Student: What are we starting from, and how does it sit?

Tutor: An antibody Fv against 5-carboxymethyl-2-hydroxymuconate isomerase from an Oceanospirillaceae bacterium. The structures are predictions, and every binding verdict comes from scoring their interfaces, not from measurement.

Student: Here is the target: MPHCVIEISNQLSNSVTPEKLLRSVFEVHVKSGLFEPDHIKVRCTGYDHQVCGTGSDRFIHATSHIMAGRTPEQKKGLSNMIVQCLIDLGITSAAMSAQVVDLDPSYVTFSD

And the starting Fv, numbered sequentially along each chain: VH: EVQLVESGGGLIQPGGSLRLSCAASGLTVSKYYMHWVRQAPGKGLEWVSVLGLEGDADYADSVKGRFTISRNNSKNTLYLQMNSLRAEDTAIYYCARVWNMGLSSWGQGTLVTVSS VL: DIQMTQSPSSVSASVGDRVTITCRASQGIDWSLAWYQQKPGKAPQLLIYAISSLQSGVPPRFSGSGSGTDFTLTITSLQPEDFASYYCQQIDYNMIITFGGGTKVEIK

Predicted starting complex, target first:
């Protein structure tokens, strides 16, 4: 863990491939130094229909679910790094946002 | 426990070349952003280079075009190829990696002296 | 590139003194500001990361603060083992690192 879920307007597929998006967001989590690389999971899901206040009706929003114990500064730093990553990919004319959320203590994982 | 060990330093004349090595244990170098940092005698710390996960690299302006960072994944070793060495490249060279948004793992350093 | 201006370049102090070191960035920086301690002949050691978070094993007399462009490392009661050089550092999104010029803390 982390689990990073990216919600994206399907109209952005001409601007960035899912493979490039996922790899770039994965790399941001590595750059932060907060996580063992083998624990990072990134995935995306697309939307065909949305309304956005920007008028372009395009968005990309990333939520990273992490183990509790990081400081607010570390979490905000990670969110800023994710948004900067999206900007650097050349995504424009879209609402871009990111957040970091602590996993509930009920979180369970299987390890080999 | 992470351990980084630099080697390959020595005395070289201006214009010469050296390759520095950083042997790693306790981490896999290809999975982390790895850095070289140097310190001239009696001076402060100066960042030199970073190697990314896909083999992409960035360099300080002072070494760009002369130094090349690389790795050998099977040997778990980071390298710094230094060409066209100048007197101002005289320094202790450290390898390091980022953890907790800081350089928390450092080697002990290897000395490079460039003098005629 | 972001420039880091650190002051003072040196300070003479006695055991028990309060020491304050400042670092100014040429532009606003996020949460990547770190502080290092370096003793002669040794590699630097991380003291503080993310502006104010103490690295494991660092005594509570060390503290970091600041925001935007202005940052401070404070030692509230200087001990004999604290006579060393101190560096601030930022790391940007592209993993490019900039250090401050350093501060040598010497025994008076």
């Amino acid at each position: 863990m982390p689990h990073c879920v990216i919600e994206i307007s399907n109209q952005l597929s001409n601007s960035v491939t899912p493979e490039k998006l996922l790899r770039s967001v994965f790399e941001v989590h590595v750059k932060s130094g907060l996580f063992e690389p083998d624990h990072i999971k990134v995935r995306c899901t697309g939307y065909d229909h949305q309304v956005c206040g920007t008028g372009s009706d395009r968005f990309i929003h990333a939520t990273s679910h992490i183990m509790a114990g990081r400081t607010p500064e570390q979490k905000k730093g990670l969110s800023n790094m994710i948004v900067q990553c999206l900007i650097d990919l050349g995504i424009t004319s879209a609402a871009m946002s990111a957040q970091v959320v602590d996993l509930d203590p009920s979180y369970v994982t299987f390890s080999d | 426990e992470v351990q980084l060990v630099e080697s390959g330093g020595g005395l070289i004349q201006p214009g010469g070349s050296l390759r520095l090595s950083c042997a790693a244990s306790g981490l896999t170098v290809s999975k982390y952003y790895m850095h070289w940092v140097r310190q001239a005698p009696g001076k402060g710390l100066e960042w030199v280079s970073v190697l990314g996960l896909e083999g992409d690299a960035d360099y300080a302006d002072s070494v760009k075009g002369r130094f090349t960072i690389s790795r050998n994944n099977s040997k778990n070793t980071l390298y710094l190829q230094m060409n066209s060495l100048r007197a101002e490249d005289t320094a202790i060279y450290y390898c390091a990696r980022v953890w907790n948004m800081g350089l928390s793992s450092w080697g002990q350093g290897t000395l490079v002296t460039v003098s005629s | 590139d972001i420039q880091m201006t650190q002051s003072p370049s040196s300070v003479s102090a006695s055991v028990g003194d309060r020491v304050t070191i400042t670092c100014r960035a040429s532009q606003g920086i996020d949460w990547s500001l770190a502080w290092y301690q370096q003793k002669p002949g040794k590699a630097p050691q991380l003291l503080i990361y993310a502006i104010s978070s103490l690295q494991s094993g660092v005594p509570p007399r060390f503290s970091g603060s600041g925001s935007g462009t202005d940052f401070t490392l404070t030692i509230t009661s200087l001990q004999p083992e604290d006579f060393a050089s101190y560096y601030c550092q930022q790391i940007d999104y592209n993993m490019i690192i900039t250090f401050g010029g350093g501060t040598k803390v010497e025994i008076k």

Tutor: VH covers the target's helix around Val30 and Lys31 and the loop after it, with VH Lys31 forming a salt bridge to target Asp38. VL lies mainly along the helix spanning target Glu73 to Asp88. Each mutant is built on the best design so far, the baseline.

Student: Take VL A50K+Y93V. Ala50 grazes target Glu73, while Tyr93 packs against target Val28, Met81, Gln84, Cys85 and Asp88 and makes a backbone hydrogen bond with Lys31. Does predicted binding retain, exceed or fall short of the baseline's?

Tutor: It falls far short, with no reliable pose. Valine probably cannot span tyrosine's broad patch, but the lysine may share the blame.

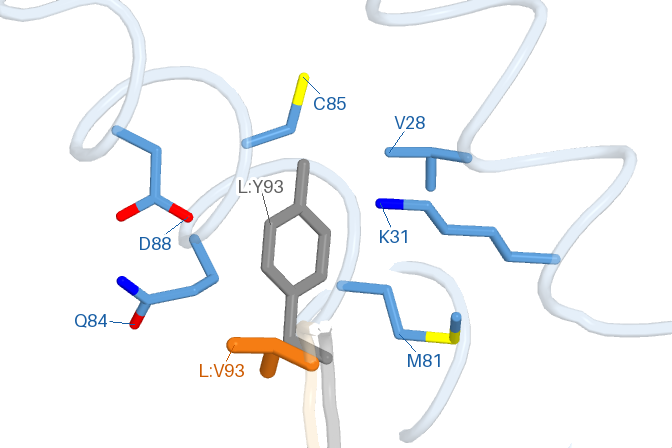
VL Y93V, overlaid on the earlier pose, by target Val28, Lys31, Met81 and Cys85, with the old side chain gray, the new orange and the target blue. Throughout, dashed lines are the polar contacts of just the one model drawn; the discussion ignores those that don't recur across predictions.

Student: VH Gly102, in CDR-H3, has no steady target contact. Does G102Q help or hurt?

Tutor: Neither, in the prediction. Glutamine finds no lasting partner either, so the baseline stays.

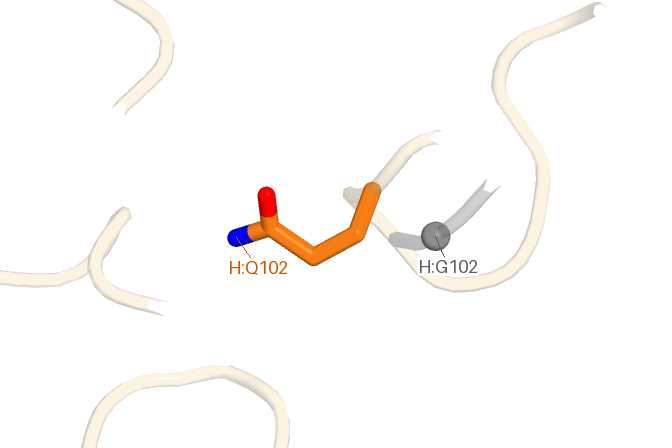
VH G102Q, with no target residue near enough to draw.

Student: VH Glu54 sits near the like-charged target Glu27, and VL Ser32 has no consistent contact. Is VH E54S + VL S32G neutral?

Tutor: No, it's predicted to be detrimental, and the pose becomes uncertain. Removing a repulsion sounds useful, but glycine might loosen CDR-L1. The two effects can't be separated.

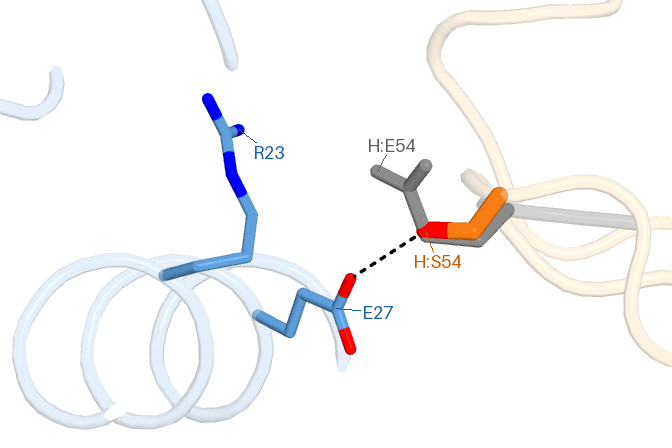
VH E54S near target Arg23 and Glu27.

Student: How does VL Y93K compare, replacing only that broadly packed CDR-L3 tyrosine?

Tutor: Predicted binding falls short, without a dependable pose. Lysine could in principle pair with target Asp88, but this largely nonpolar patch seems to prefer a ring.

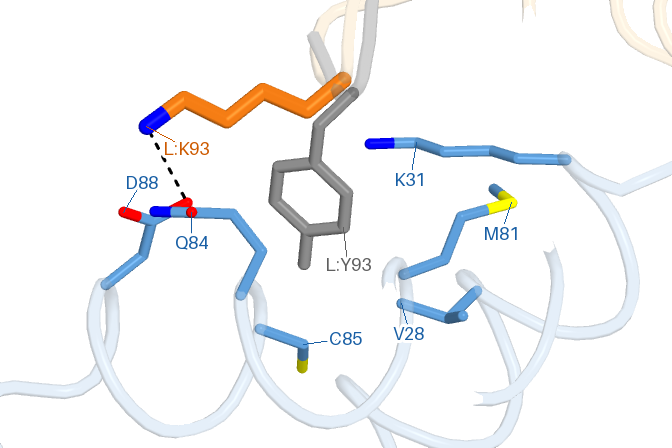
VL Y93K amid target Val28, Lys31, Met81, Gln84, Cys85 and Asp88.

Student: VH Tyr33, in CDR-H1, rests against target Val30 and Lys31. Does Y33F help or hurt?

Tutor: It hurts predicted binding badly, and no convincing pose emerges. Only the hydroxyl is gone, so it apparently matters, though the packing contacts don't explain why.

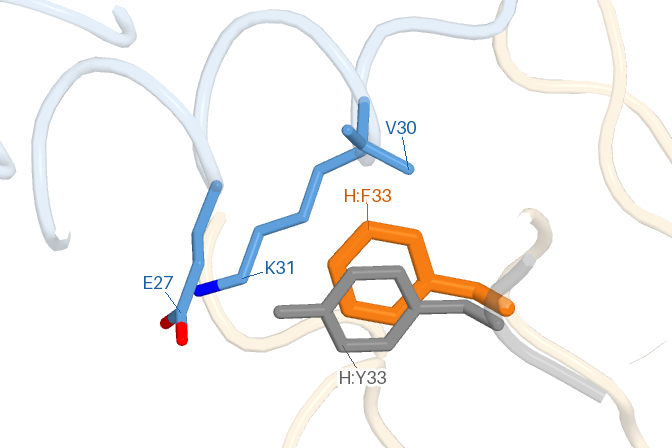
VH Y33F, overlaid on the earlier pose, by target Glu27, Val30 and Lys31.

Student: Is VH Y33S+E54S neutral? It replaces that tyrosine and the glutamate near target Glu27.

Tutor: No, it's predicted to be strongly detrimental, again with an unsettled pose. Serine has a hydroxyl but lacks tyrosine's ring and reach. That is a plausible cause, although E54S could contribute.

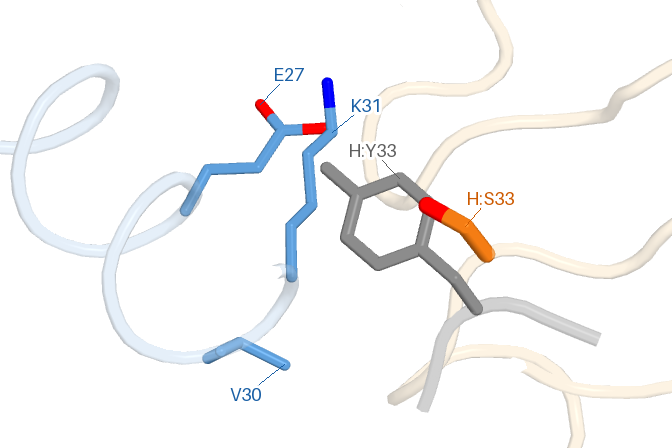
VH Y33S by target Glu27, Val30 and Lys31.

Student: VH Val98, in CDR-H3, just brushes target Lys31, Ser32 and Gly33. Does V98I retain, exceed or fall short of the baseline's binding?

Tutor: It's predicted to exceed it, and becomes the baseline. Isoleucine brushes the same residues, so contacts don't account for the gain. Perhaps the extra carbon steadies the loop.

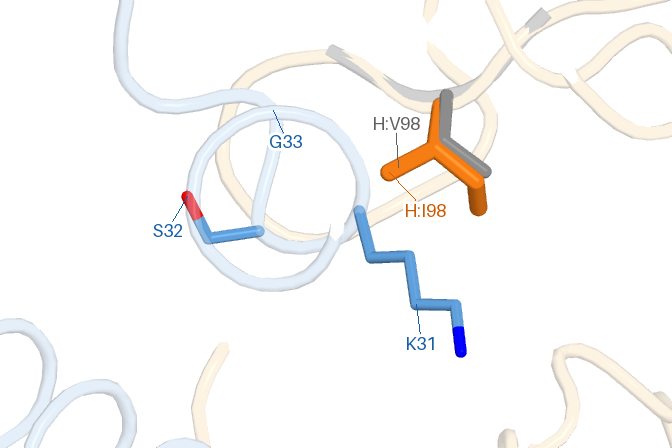
VH V98I beside target Lys31, Ser32 and Gly33.

Student: VH Leu53, in CDR-H2, leans on target Val30, and VL Ser53, in CDR-L2, hydrogen-bonds to target Thr71. Does VH L53R + VL S53G help or hurt?

Tutor: It helps predicted binding, and both substitutions carry forward. Arginine keeps the Val30 packing and adds a salt bridge to Glu27, while VH Glu54's unfavorable approach to Glu27 disappears. Glycine gives up the hydrogen bond and skims target Glu73. Better charge matching is an attractive explanation, but neither substitution is tested alone.

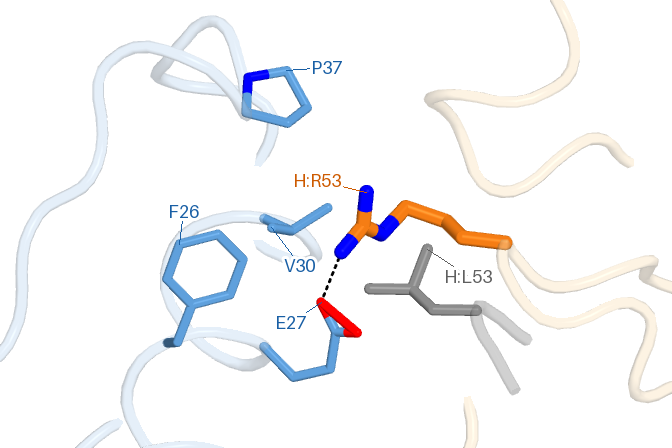
VH L53R near target Phe26, Glu27, Val30 and Pro37.

Student: VH Met101, in CDR-H3, nestles against target Ser32, Leu34, Gln74 and Gly77, with a backbone hydrogen bond to Ser32. Is M101T neutral?

Tutor: No, it's severely detrimental in the prediction. Threonine only grazes Ser32. VL Trp31 shifts from target Met81 toward Leu34 and Gln74, and VL Tyr93 loses its backbone bond. A short, branched side chain probably can't reach where methionine does.

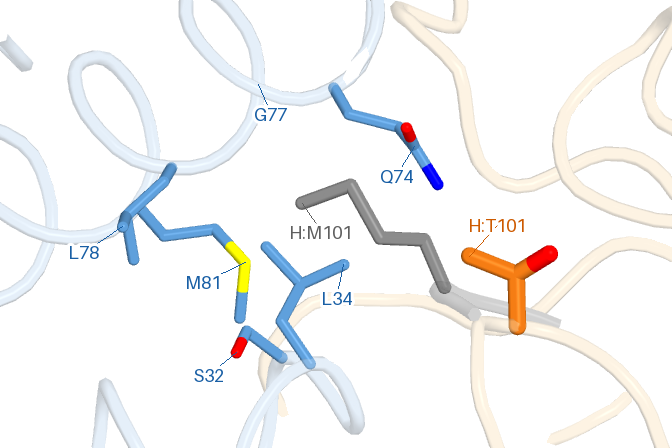
VH M101T among target Ser32, Leu34, Gln74, Gly77, Leu78 and Met81.

Student: Where does VH M101G stand, removing that side chain altogether?

Tutor: It's predicted to fall short, though less than threonine. Again only a light touch on Ser32 remains, and VH Asn100 loses a hydrogen bond to target Gln74. Both mutants suggest that methionine's reach matters; threonine's branching may add strain.

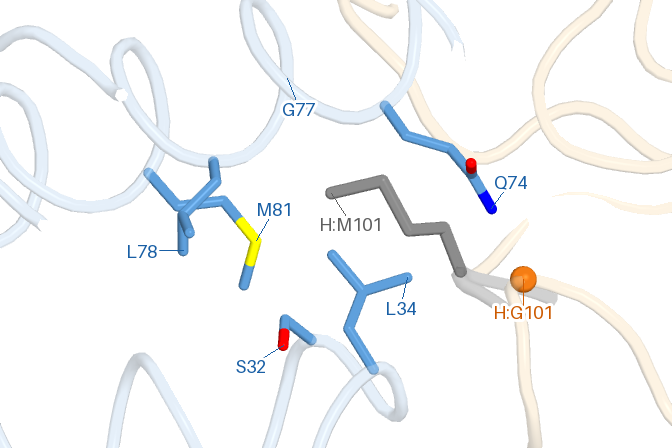
VH M101G among target Ser32, Leu34, Gln74, Gly77, Leu78 and Met81.

Student: VL Met95, in CDR-L3, lies against target Lys31. Does M95Y help or hurt?

Tutor: It hurts greatly in the prediction, leaving no trustworthy pose. A rigid ring may not fit where flexible methionine follows the lysine's side chain.

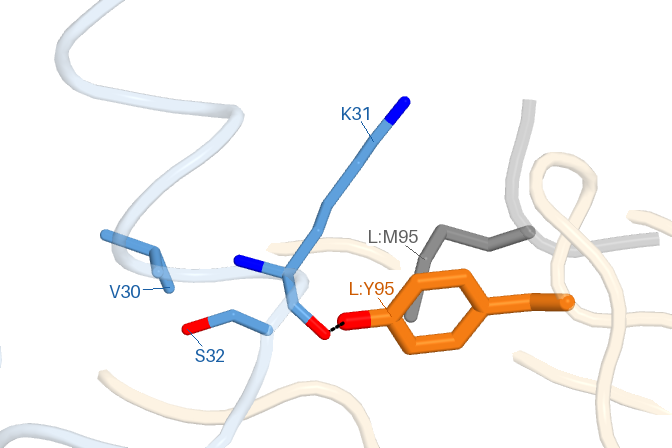
VL M95Y by target Val30, Lys31 and Ser32.

Student: VL Gly53 only skims target Glu73. Is G53I neutral?

Tutor: No, it's predicted to be detrimental. Isoleucine packs against target Thr71, and VL Asp30 and Trp31 gain contacts. But VH Asn100 loses its bond to Gln74, and VH Met101 its Ser32 bond and Leu34 packing. Added bulk seems to displace CDR-H3.

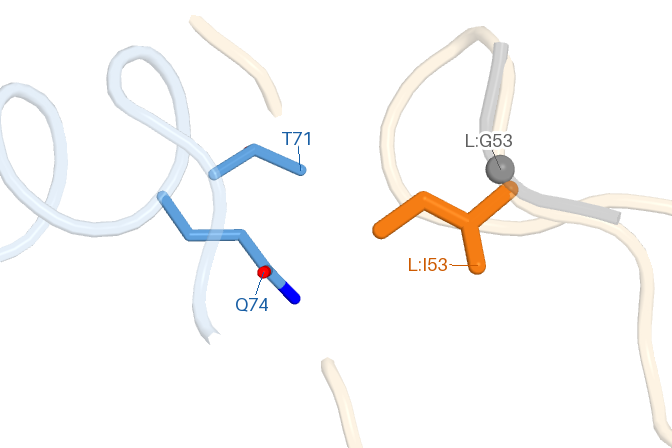
VL G53I near target Thr71 and Gln74, with the old binder overlaid on the new pose.

Student: And how does VL G53Y, at that same glycine, compare with the baseline?

Tutor: Its predicted binding falls far short. Tyrosine does pack against target Glu73, so the contacts offer little explanation. Crowding is a possibility.

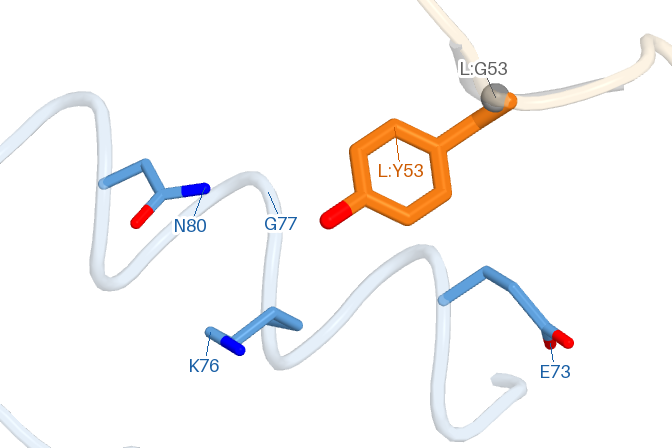
VL G53Y near target Glu73, Lys76, Gly77 and Asn80, with the old binder overlaid on the new pose.

Student: VL Asp30, in CDR-L1, lightly touches target Asn80 and Gln84. Does D30Y help or hurt?

Tutor: It helps in the prediction, giving a new baseline. Tyrosine packs against Gln84, and VL Tyr49 gains target Glu73, although VH Met101 loses Gln74. The ring likely covers helix surface that aspartate scarcely reaches.

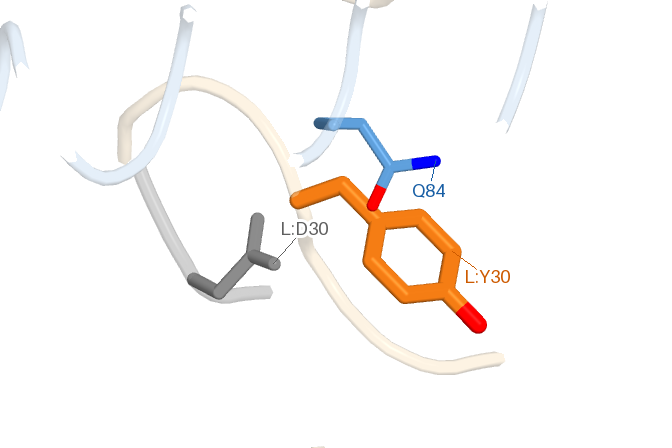
VL D30Y beside target Gln84.

Student: Is VL G53T neutral, at the glycine skimming target Glu73?

Tutor: No, it's predicted to be very detrimental. Threonine packs against and hydrogen-bonds to target Thr71, but VL Tyr49 loses its own bond there. VH Asn100's bond to Gln74 and VL Tyr30's packing on Gln84 also go, despite some new packing elsewhere. As with isoleucine, a local gain seems to disturb the wider fit.

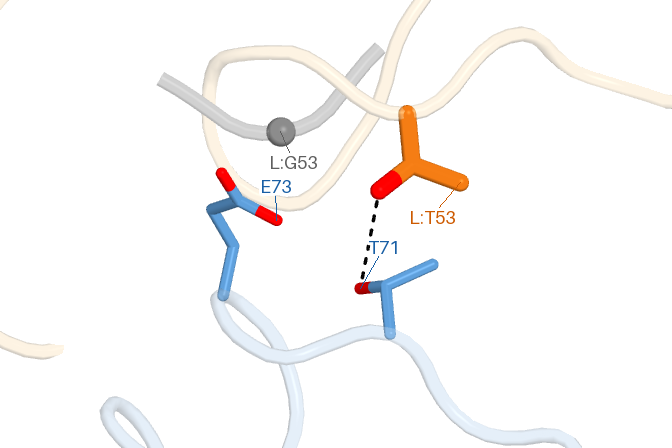
VL G53T near target Thr71 and Glu73.

Student: VH Trp99, in CDR-H3, lies across target Gly33 and Phe35. Does W99L retain, exceed or fall short of the baseline's binding?

Tutor: It's predicted to fall short. Leucine just brushes Gly33, and VH Met101 regaining Gln74 doesn't compensate. Tryptophan's flat face probably covers this loop better.

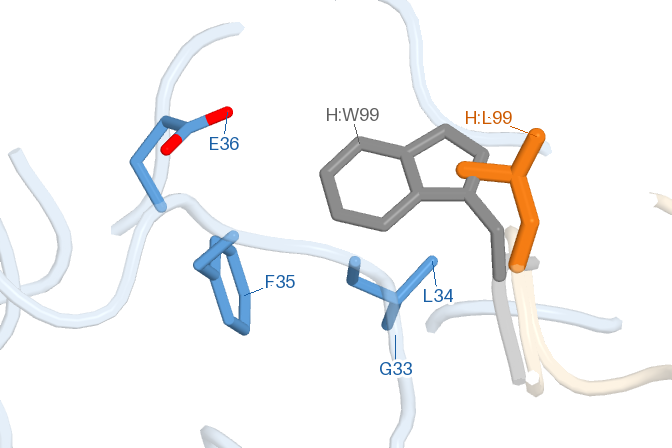
VH W99L by target Gly33, Leu34, Phe35 and Glu36.

Student: Which design comes out best?

Tutor: The one with VH L53R+V98I and VL D30Y+S53G. Its predicted binding is far better than the start's, and its modelled interface is confident.

Its sequence is: VH: EVQLVESGGGLIQPGGSLRLSCAASGLTVSKYYMHWVRQAPGKGLEWVSVLGREGDADYADSVKGRFTISRNNSKNTLYLQMNSLRAEDTAIYYCARIWNMGLSSWGQGTLVTVSS VL: DIQMTQSPSSVSASVGDRVTITCRASQGIYWSLAWYQQKPGKAPQLLIYAISGLQSGVPPRFSGSGSGTDFTLTITSLQPEDFASYYCQQIDYNMIITFGGGTKVEIK

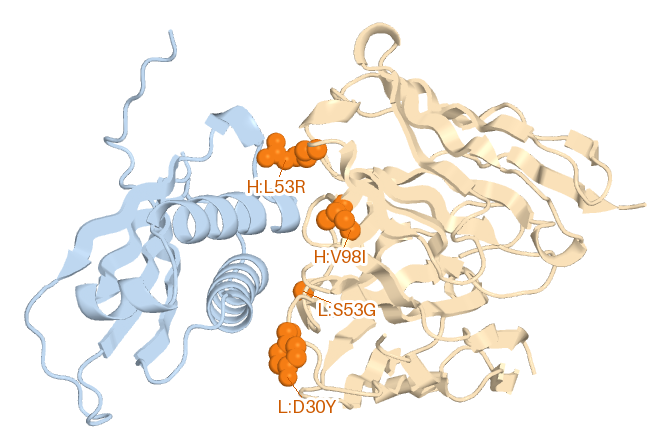
The final complex, with the target pale blue, the binder pale orange and side chains differing from the start as orange spheres.

Student: So what does this target want?

Tutor: The predictions favor a CDR-H3 fitted closely to the target's Ser32 to Phe35 stretch: isoleucine at VH 98, a broad ring at 99, hydrogen bonds from Asn100, and a long, unbranched methionine at 101. Around target Val30 and Lys31, they favor VH Tyr33, hydroxyl included, and flexible VL Met95. Along the helix bearing Gln84, they favor tyrosines at VL 30 and 93.

The best design also sets VH Lys31 and Arg53 against target Asp38 and Glu27, though the arginine sits near target Arg23 and its benefit is never separated from that of VL Gly53. The predictions argue against shortening the main packing residues, putting a ring at VL 95, or adding branched or bulky side chains at VL 53, even when they make new contacts.